# A nanobody against a Flavobacteriales acylphosphatase

The starting design was a nanobody (VHH) that lay across a loop and the neighbouring strands of an acylphosphatase from Flavobacteriales. All structures and binding effects described here were computed rather than measured.

Target sequence: MKSQKIKVRGTVQGVYFRKYTQAKAEELKLKGWVANRLDGSVDILAMGDSDTLEQFKKWLWTGSPGSMVGSVAAEETNPQELEGFSIIDTF

Starting nanobody: QVQLAESGGGLVQAGGSLRLSCAASGRTSSLLTMGWFRQAPGKERDFVAGIIGRDGRTYYADSVKGRFTITRDNYKNTLYLQMDSLKPEDTAVYYCKGKLRGSSPYGIYDVWGQGTLVTVSS

Modelled complex:
Amino acid sequence: MKSQKIKVRGTVQGVYFRKYTQAKAEELKLKGWVANRLDGSVDILAMGDSDTLEQFKKWLWTGSPGSMVGSVAAEETNPQELEGFSIIDTF
Amino acid sequence: QVQLAESGGGLVQAGGSLRLSCAASGRTSSLLTMGWFRQAPGKERDFVAGIIGRDGRTYYADSVKGRFTITRDNYKNTLYLQMDSLKPEDTAVYYCKGKLRGSSPYGIYDVWGQGTLVTVSS
Repeated sequence: MKSQKIKVRGTVQGVYFRKYTQAKAEELKLKGWVANRLDGSVDILAMGDSDTLEQFKKWLWTGSPGSMVGSVAAEETNPQELEGFSIIDTF
Repeated sequence: QVQLAESGGGLVQAGGSLRLSCAASGRTSSLLTMGWFRQAPGKERDFVAGIIGRDGRTYYADSVKGRFTITRDNYKNTLYLQMDSLKPEDTAVYYCKGKLRGSSPYGIYDVWGQGTLVTVSS
């Protein structure tokens, strides 16, 4: 199991991006969370196998219907004990 | 099906201007959002600018802020990129990207134009 912290930038807030991200992560059986940031970006923690995380990051470039993604940056992190994939309040 | 066609590229001297167009044709009712990307020789395709059709919000790569302006004519489904104060590092093939609603209820996918070459000489 791998864990990645992912920052997504673009027109990604106010376009249902977190809802679509949660739906895709659940489809892929990833654990983690997605949150808006005050600087306009979206942060994601995603945990799962390596191939699934690569599929998820590729999907992030598509995103929600109204979004336009300009960058997807990921770094490895330590796994956390989490259940499911949650939408978390802006922080 | 939706097809995207870019135009307006060419050779321009540094400091000059160009305006790119991207015309969408076909079943454009499934076209959701549009943006511009570019690919310089030997480099990966990079984001340039995007616009949300619903509320007109724009987002620009840092390297083009203040010099490039993205606009969209929603009636014509045409995307524009006004490029001012061009620099040699802006030399690239510029691609239009559209997002389409697919045949599945949750399917969203990208469509790309074939690109238009912009060459900025010093």

Residues are numbered sequentially along each chain, without an antibody numbering scheme. In CDR1, L32 rested on target P65, while T33 hydrogen-bonded to that proline's backbone and touched target M68. CDR2 and framework F47 covered the target's R9–Q13 stretch and G70. In CDR3, K97 and K99 hydrogen-bonded to the target backbone between W61 and S67, and I108 lay against target T62 and P65.

Each mutant carried nanobody substitutions made on the baseline, the best design up to that point, and was compared with it.

## CDR1 and CDR2 along the loop and strands

L32Y scored level with the baseline and was not kept. Tyrosine lay on target P65 as leucine had, and the binder's Y106 picked up target A23. The larger ring appeared to fit without adding much.

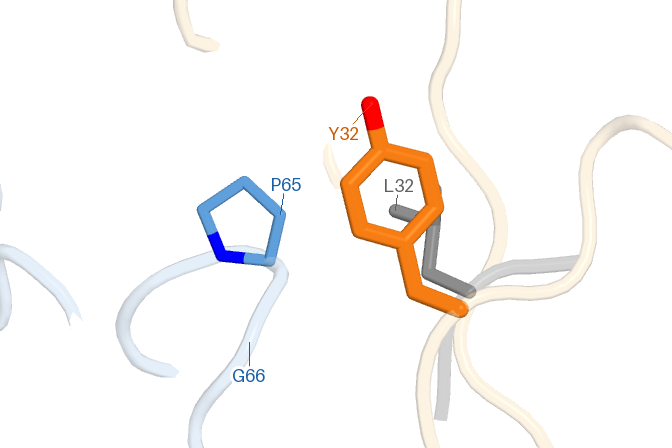
L32Y beside target P65 and G66, with the old side chain gray, the new one orange and target residues blue. Here and below, any dashes link polar atoms that lie close in one sampled model; a bond that most other predictions lack is treated as absent in the text.

I52G+R57K also left the prediction about where it was, and the baseline stayed. I52 had touched target T11 and R57 had hydrogen-bonded to the backbone of target Q13. Neither replacement held a steady contact, suggesting that these interactions were dispensable.

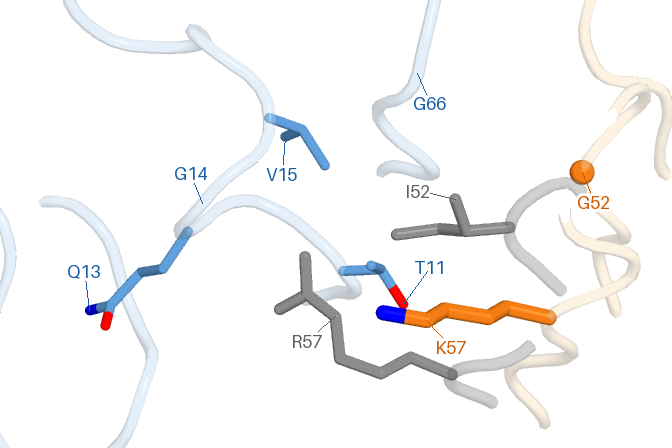
I52G and R57K near target T11, Q13 and G66.

G50R+Y59R brought a large predicted loss, with no reliable binding pose. G50 had grazed target M68, and Y59 had covered target R9 and G10. Two long cations may have crowded the strands or been repelled by R9, but their effects could not be separated.

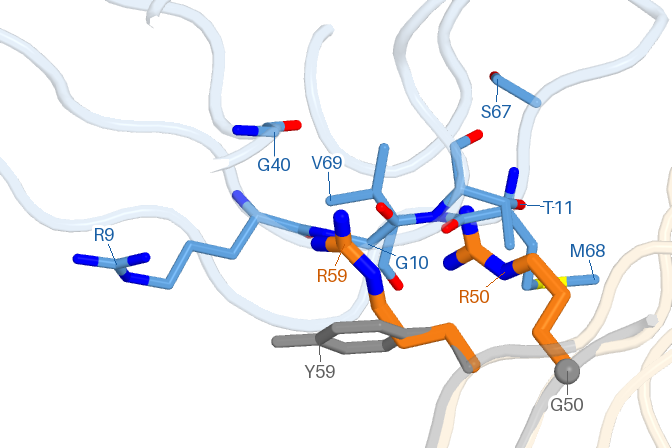
G50R and Y59R overlaid on the baseline pose near target R9, G10 and M68.

T33G+R57K+I108K scored far below the baseline and could not be placed with confidence. It removed the threonine that bonded to the target's P65 backbone and put a charge where I108 had met target T62 and P65. R57K had been tolerated earlier, which made the other two the likelier causes.

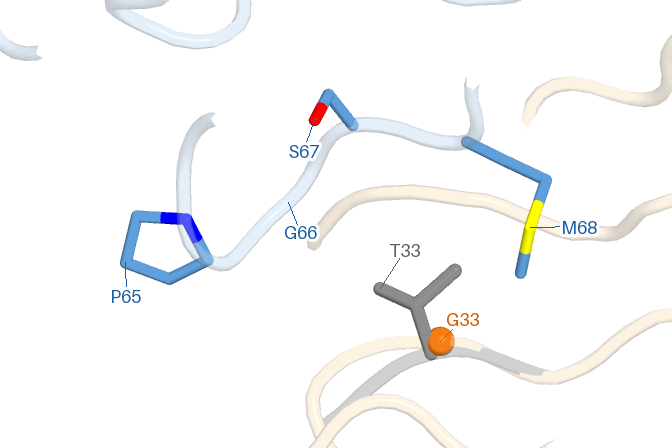
T33G overlaid on the baseline pose beside target P65 through M68.

## The CDR loops around target T62 and P65

L32I+I108V gave a predicted gain and became the baseline. I32 stayed on target P65, while V108 added target Y20 and S64 to the T62 and P65 contacts of isoleucine. The binder's F37, R101 and Y106 also gained contacts with target W61, P65 and K19, respectively. The shorter valine may have let CDR3 settle closer, though neither substitution was tested alone.

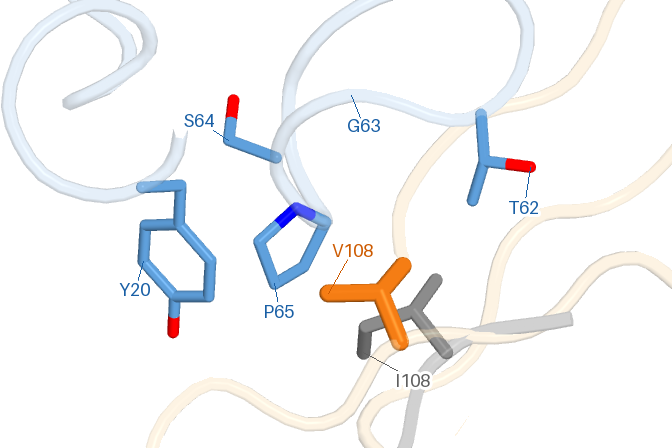
I108V among target Y20, T62, S64 and P65.

With V108G+D110Q came a large predicted loss, and the pose became uncertain. Glycine removed the side chain that had nestled between target Y20 and P65, and glutamine replaced an aspartate hydrogen-bonded to target T62. Either could have unsettled CDR3.

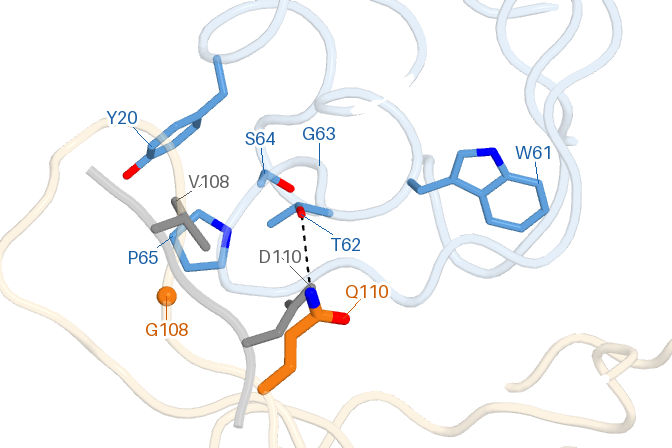
V108G and D110Q near target Y20, T62 and P65.

Y59E+Y106T likewise fell far below the baseline, without a dependable pose. Y59 had covered target R9 and G10, and Y106 target K19, Y20 and A23. Glutamate might have paired with R9, but any such benefit apparently did not offset replacing both rings.

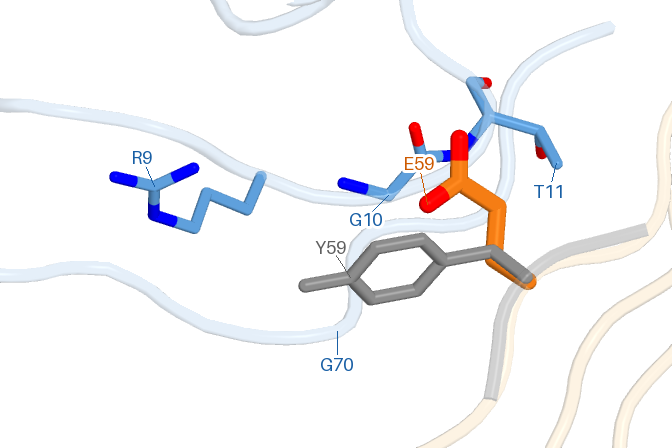
Y59E overlaid on the baseline pose near target R9, G10 and T11.

For T33A+R54G+D110H, the result was a large predicted loss and no well-defined complex. R54 had made no lasting contact, whereas T33 had hydrogen-bonded to the backbone of target P65 and G66, and D110 to target T62. Disrupting those bonds was the more plausible explanation.

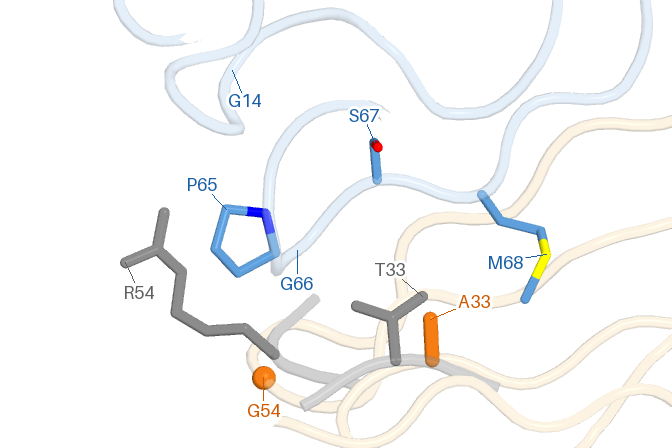
T33A and R54G with target G14 and P65 through M68.

## Around target M68 and T62

G35L scored far above the baseline and replaced it. Glycine had scarcely reached target M68, whereas leucine sat against it, probably filling a gap beside the methionine's flexible, nonpolar side chain. The binder's I52 and Y59 now met M68 too. I52 let go of target T11 and R57 lost its bond to target Q13, again suggesting that those contacts were expendable.

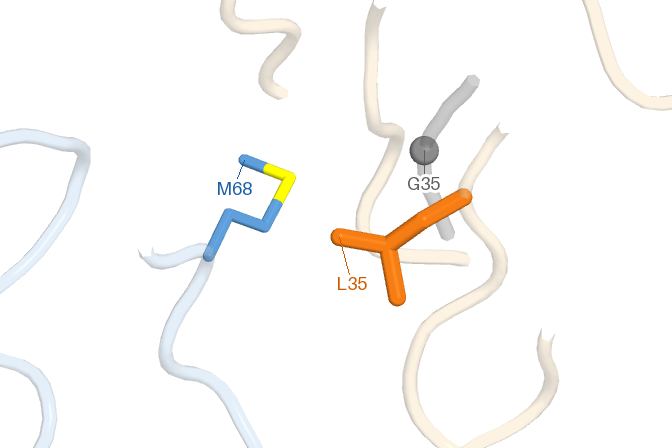
G35L beside target M68.

L35R produced a large predicted loss, leaving no trustworthy pose. Arginine is longer than leucine and costly to bury without a charged partner, so it probably suited the space against target M68 poorly.

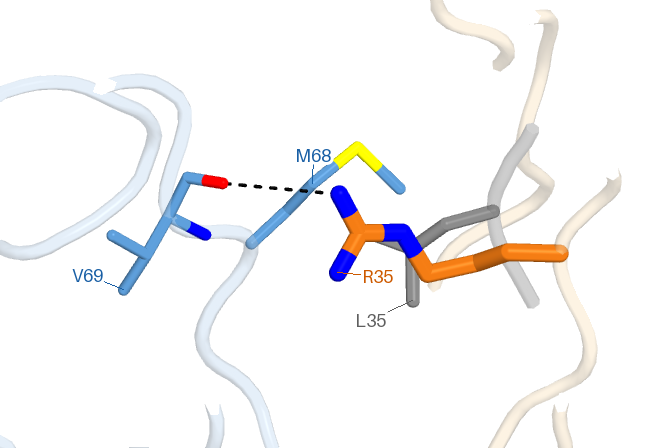
L35R near target M68 and V69.

D110G scored far below the baseline. The hydrogen bond from D110 to target T62 disappeared, and glycine only brushed that residue. The binder's K97 bonded to T62 instead, while T33 lost target M68 and the contacts of F47 and Y59 shifted along the strands. The aspartate thus seemed to help hold the whole interface in position.

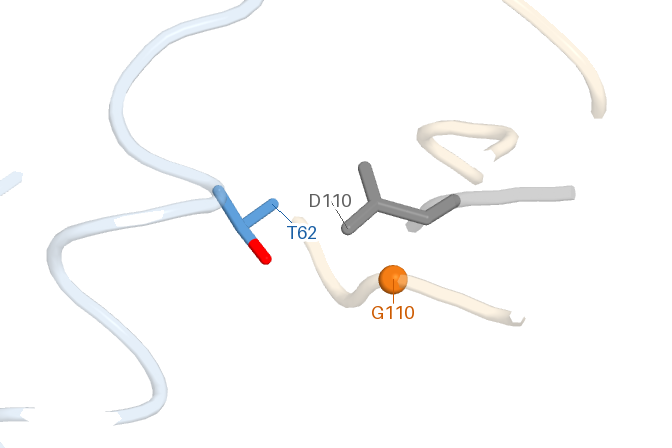
D110G beside target T62.

I52L+T58E+Y59V was a large predicted loss. L52 kept target M68 and traded G66 for T11, and E58 made no stable contact. V59 only skimmed target T11, where tyrosine had covered G10 and M68. The binder's T33, F37 and F47 also lost contacts. Removing the ring may have mattered, but it was not isolated.

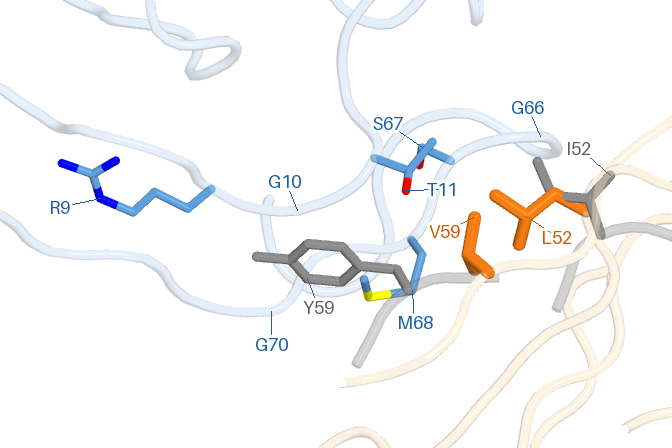
I52L and Y59V near target G10, T11, G66 and M68.

I32W+L35K+V108H landed far below the baseline, and its placement was unresolved. It put a charge against target M68 and bulky rings where smaller side chains had met target P65. The lysine echoed L35R, although any of the three could have contributed.

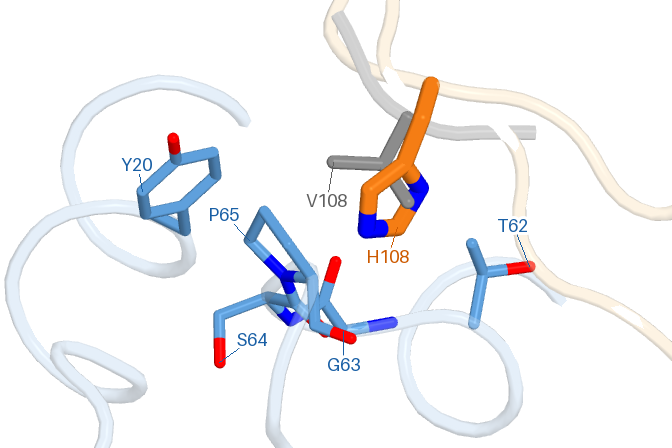
V108H overlaid on the baseline pose among target Y20, T62 and P65.

T58V caused a large predicted loss. Threonine and valine are similar in shape, and both only grazed target M68, so the contacts did not explain the result. The hydroxyl may have served a role within the nanobody.

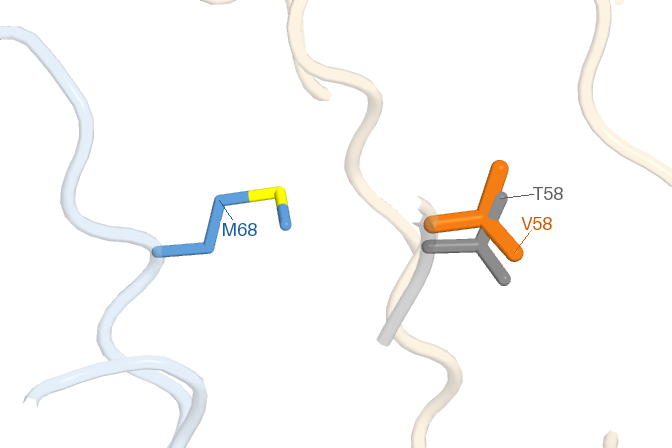
T58V near target M68.

## The target helix and the P65 loop

Y106A scored far below the baseline. Tyrosine had spread across K19, Y20 and A23 on the target helix, while alanine touched only target K24. A methyl group was presumably too small to cover that patch.

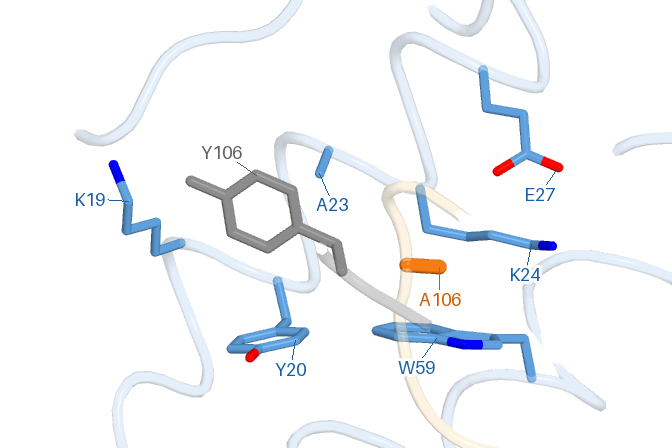
Y106A near target K19, Y20, A23 and K24.

K99H+R101I made no clear predicted difference and was not carried forward. Lysine had hydrogen-bonded to target T62, S64 and S67. Histidine kept only the S67 backbone bond but still lay against T62 and P65, and I101 touched target P65 as arginine had. Nearby, the binder's V108 traded target S64 for W59, and D110 fitted less closely against target T62. The full lysine network therefore seemed unnecessary in this pairing.

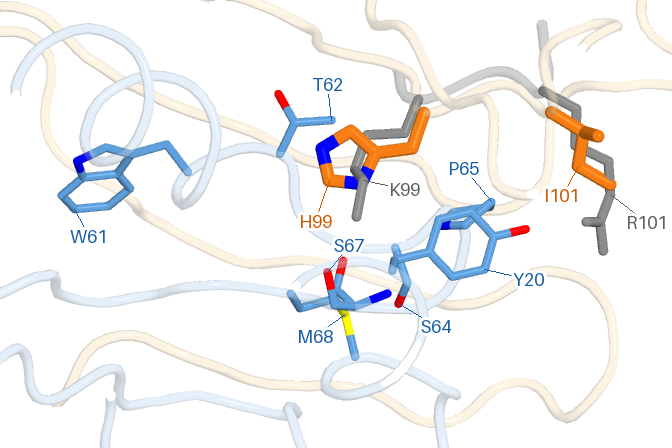
K99H and R101I near target T62, S64, P65 and S67.

Y106L+V108T scored about even with the baseline, which was retained. Leucine covered the same three target helix residues as tyrosine, suggesting that nonpolar bulk mattered more than aromaticity. Threonine, shaped like valine, lost target Y20 but hydrogen-bonded to the backbone of target G63.

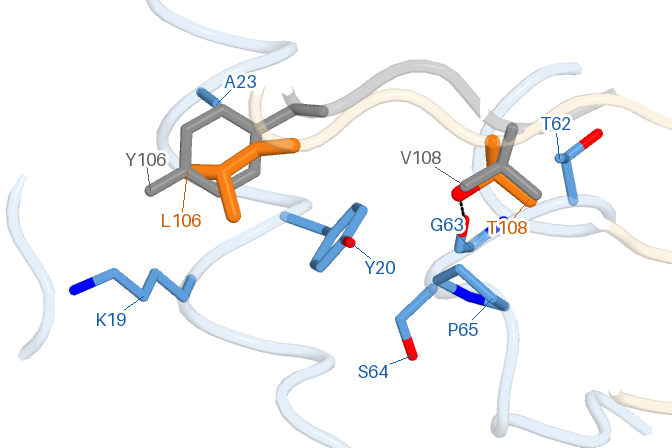
Y106L and V108T near target K19, Y20, A23, G63 and P65.

I32Y+I52N+G107E yielded a predicted gain and became the baseline. Y32 remained on target P65. N52 exchanged isoleucine's nonpolar contacts with target G66 and M68 for a hydrogen bond to the G66 backbone, and E107 lightly touched target Y20 where glycine had made no steady contact. The binder's K99 lay less closely on target T62. Since tyrosine at 32 had been neutral earlier, the new bond was a plausible contributor, but no substitution could be credited alone.

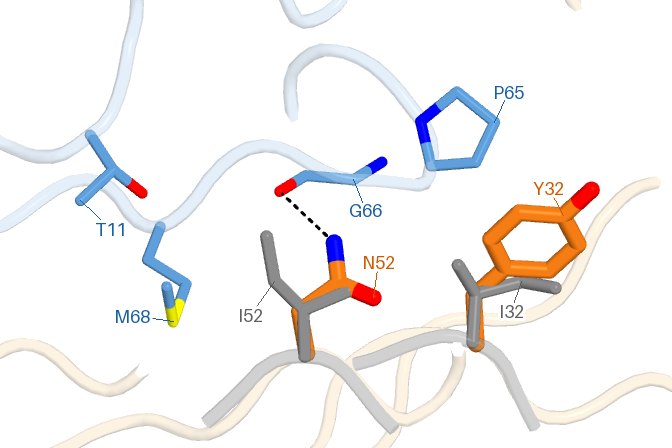
I32Y and I52N near target P65, G66 and M68.

## What the target favors

That mutant was the best design overall, scoring far above the start with a confidently predicted interface. Relative to the start, it carried L32Y+G35L+I52N+G107E+I108V.

Final nanobody: QVQLAESGGGLVQAGGSLRLSCAASGRTSSLYTMLWFRQAPGKERDFVAGINGRDGRTYYADSVKGRFTITRDNYKNTLYLQMDSLKPEDTAVYYCKGKLRGSSPYEVYDVWGQGTLVTVSS

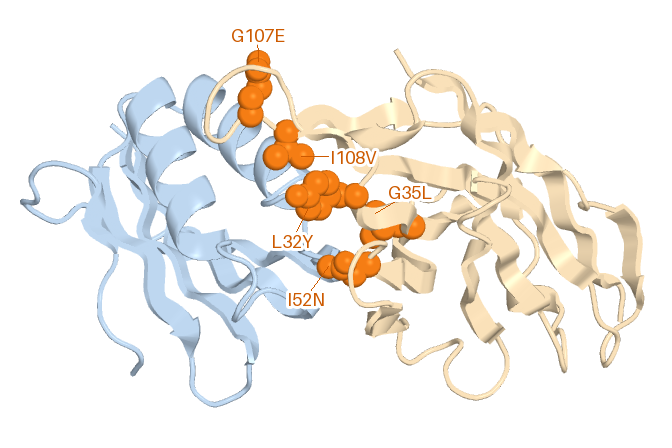
The final complex, with the target pale blue, the binder pale orange and side chains that differ from the start as orange spheres.

The predictions favored a binder that gripped the target's W61–M68 segment, with support on the helix and strands at either side. The clearest preferences, each backed by a single substitution, were leucine at binder position 35 against target M68, aspartate over glycine at 110 beside target T62, and a sizeable hydrophobic side chain at 106 on the helix. Threonine was also favored over valine at 58, for unclear reasons.

Combined substitutions gave weaker support for a compact, branched residue at binder position 108, for keeping T33 and Y59, and for asparagine at 52 to bond with the target's G66 backbone. Binder positions 32, 57, 99 and 101 tolerated some change, while K97, which bonded to the target's W61 backbone, went untested. The predictions argued against placing a positive charge at 35, cutting 106 or 110 down to a minimal side chain and, less certainly, putting glycine, lysine or histidine at 108.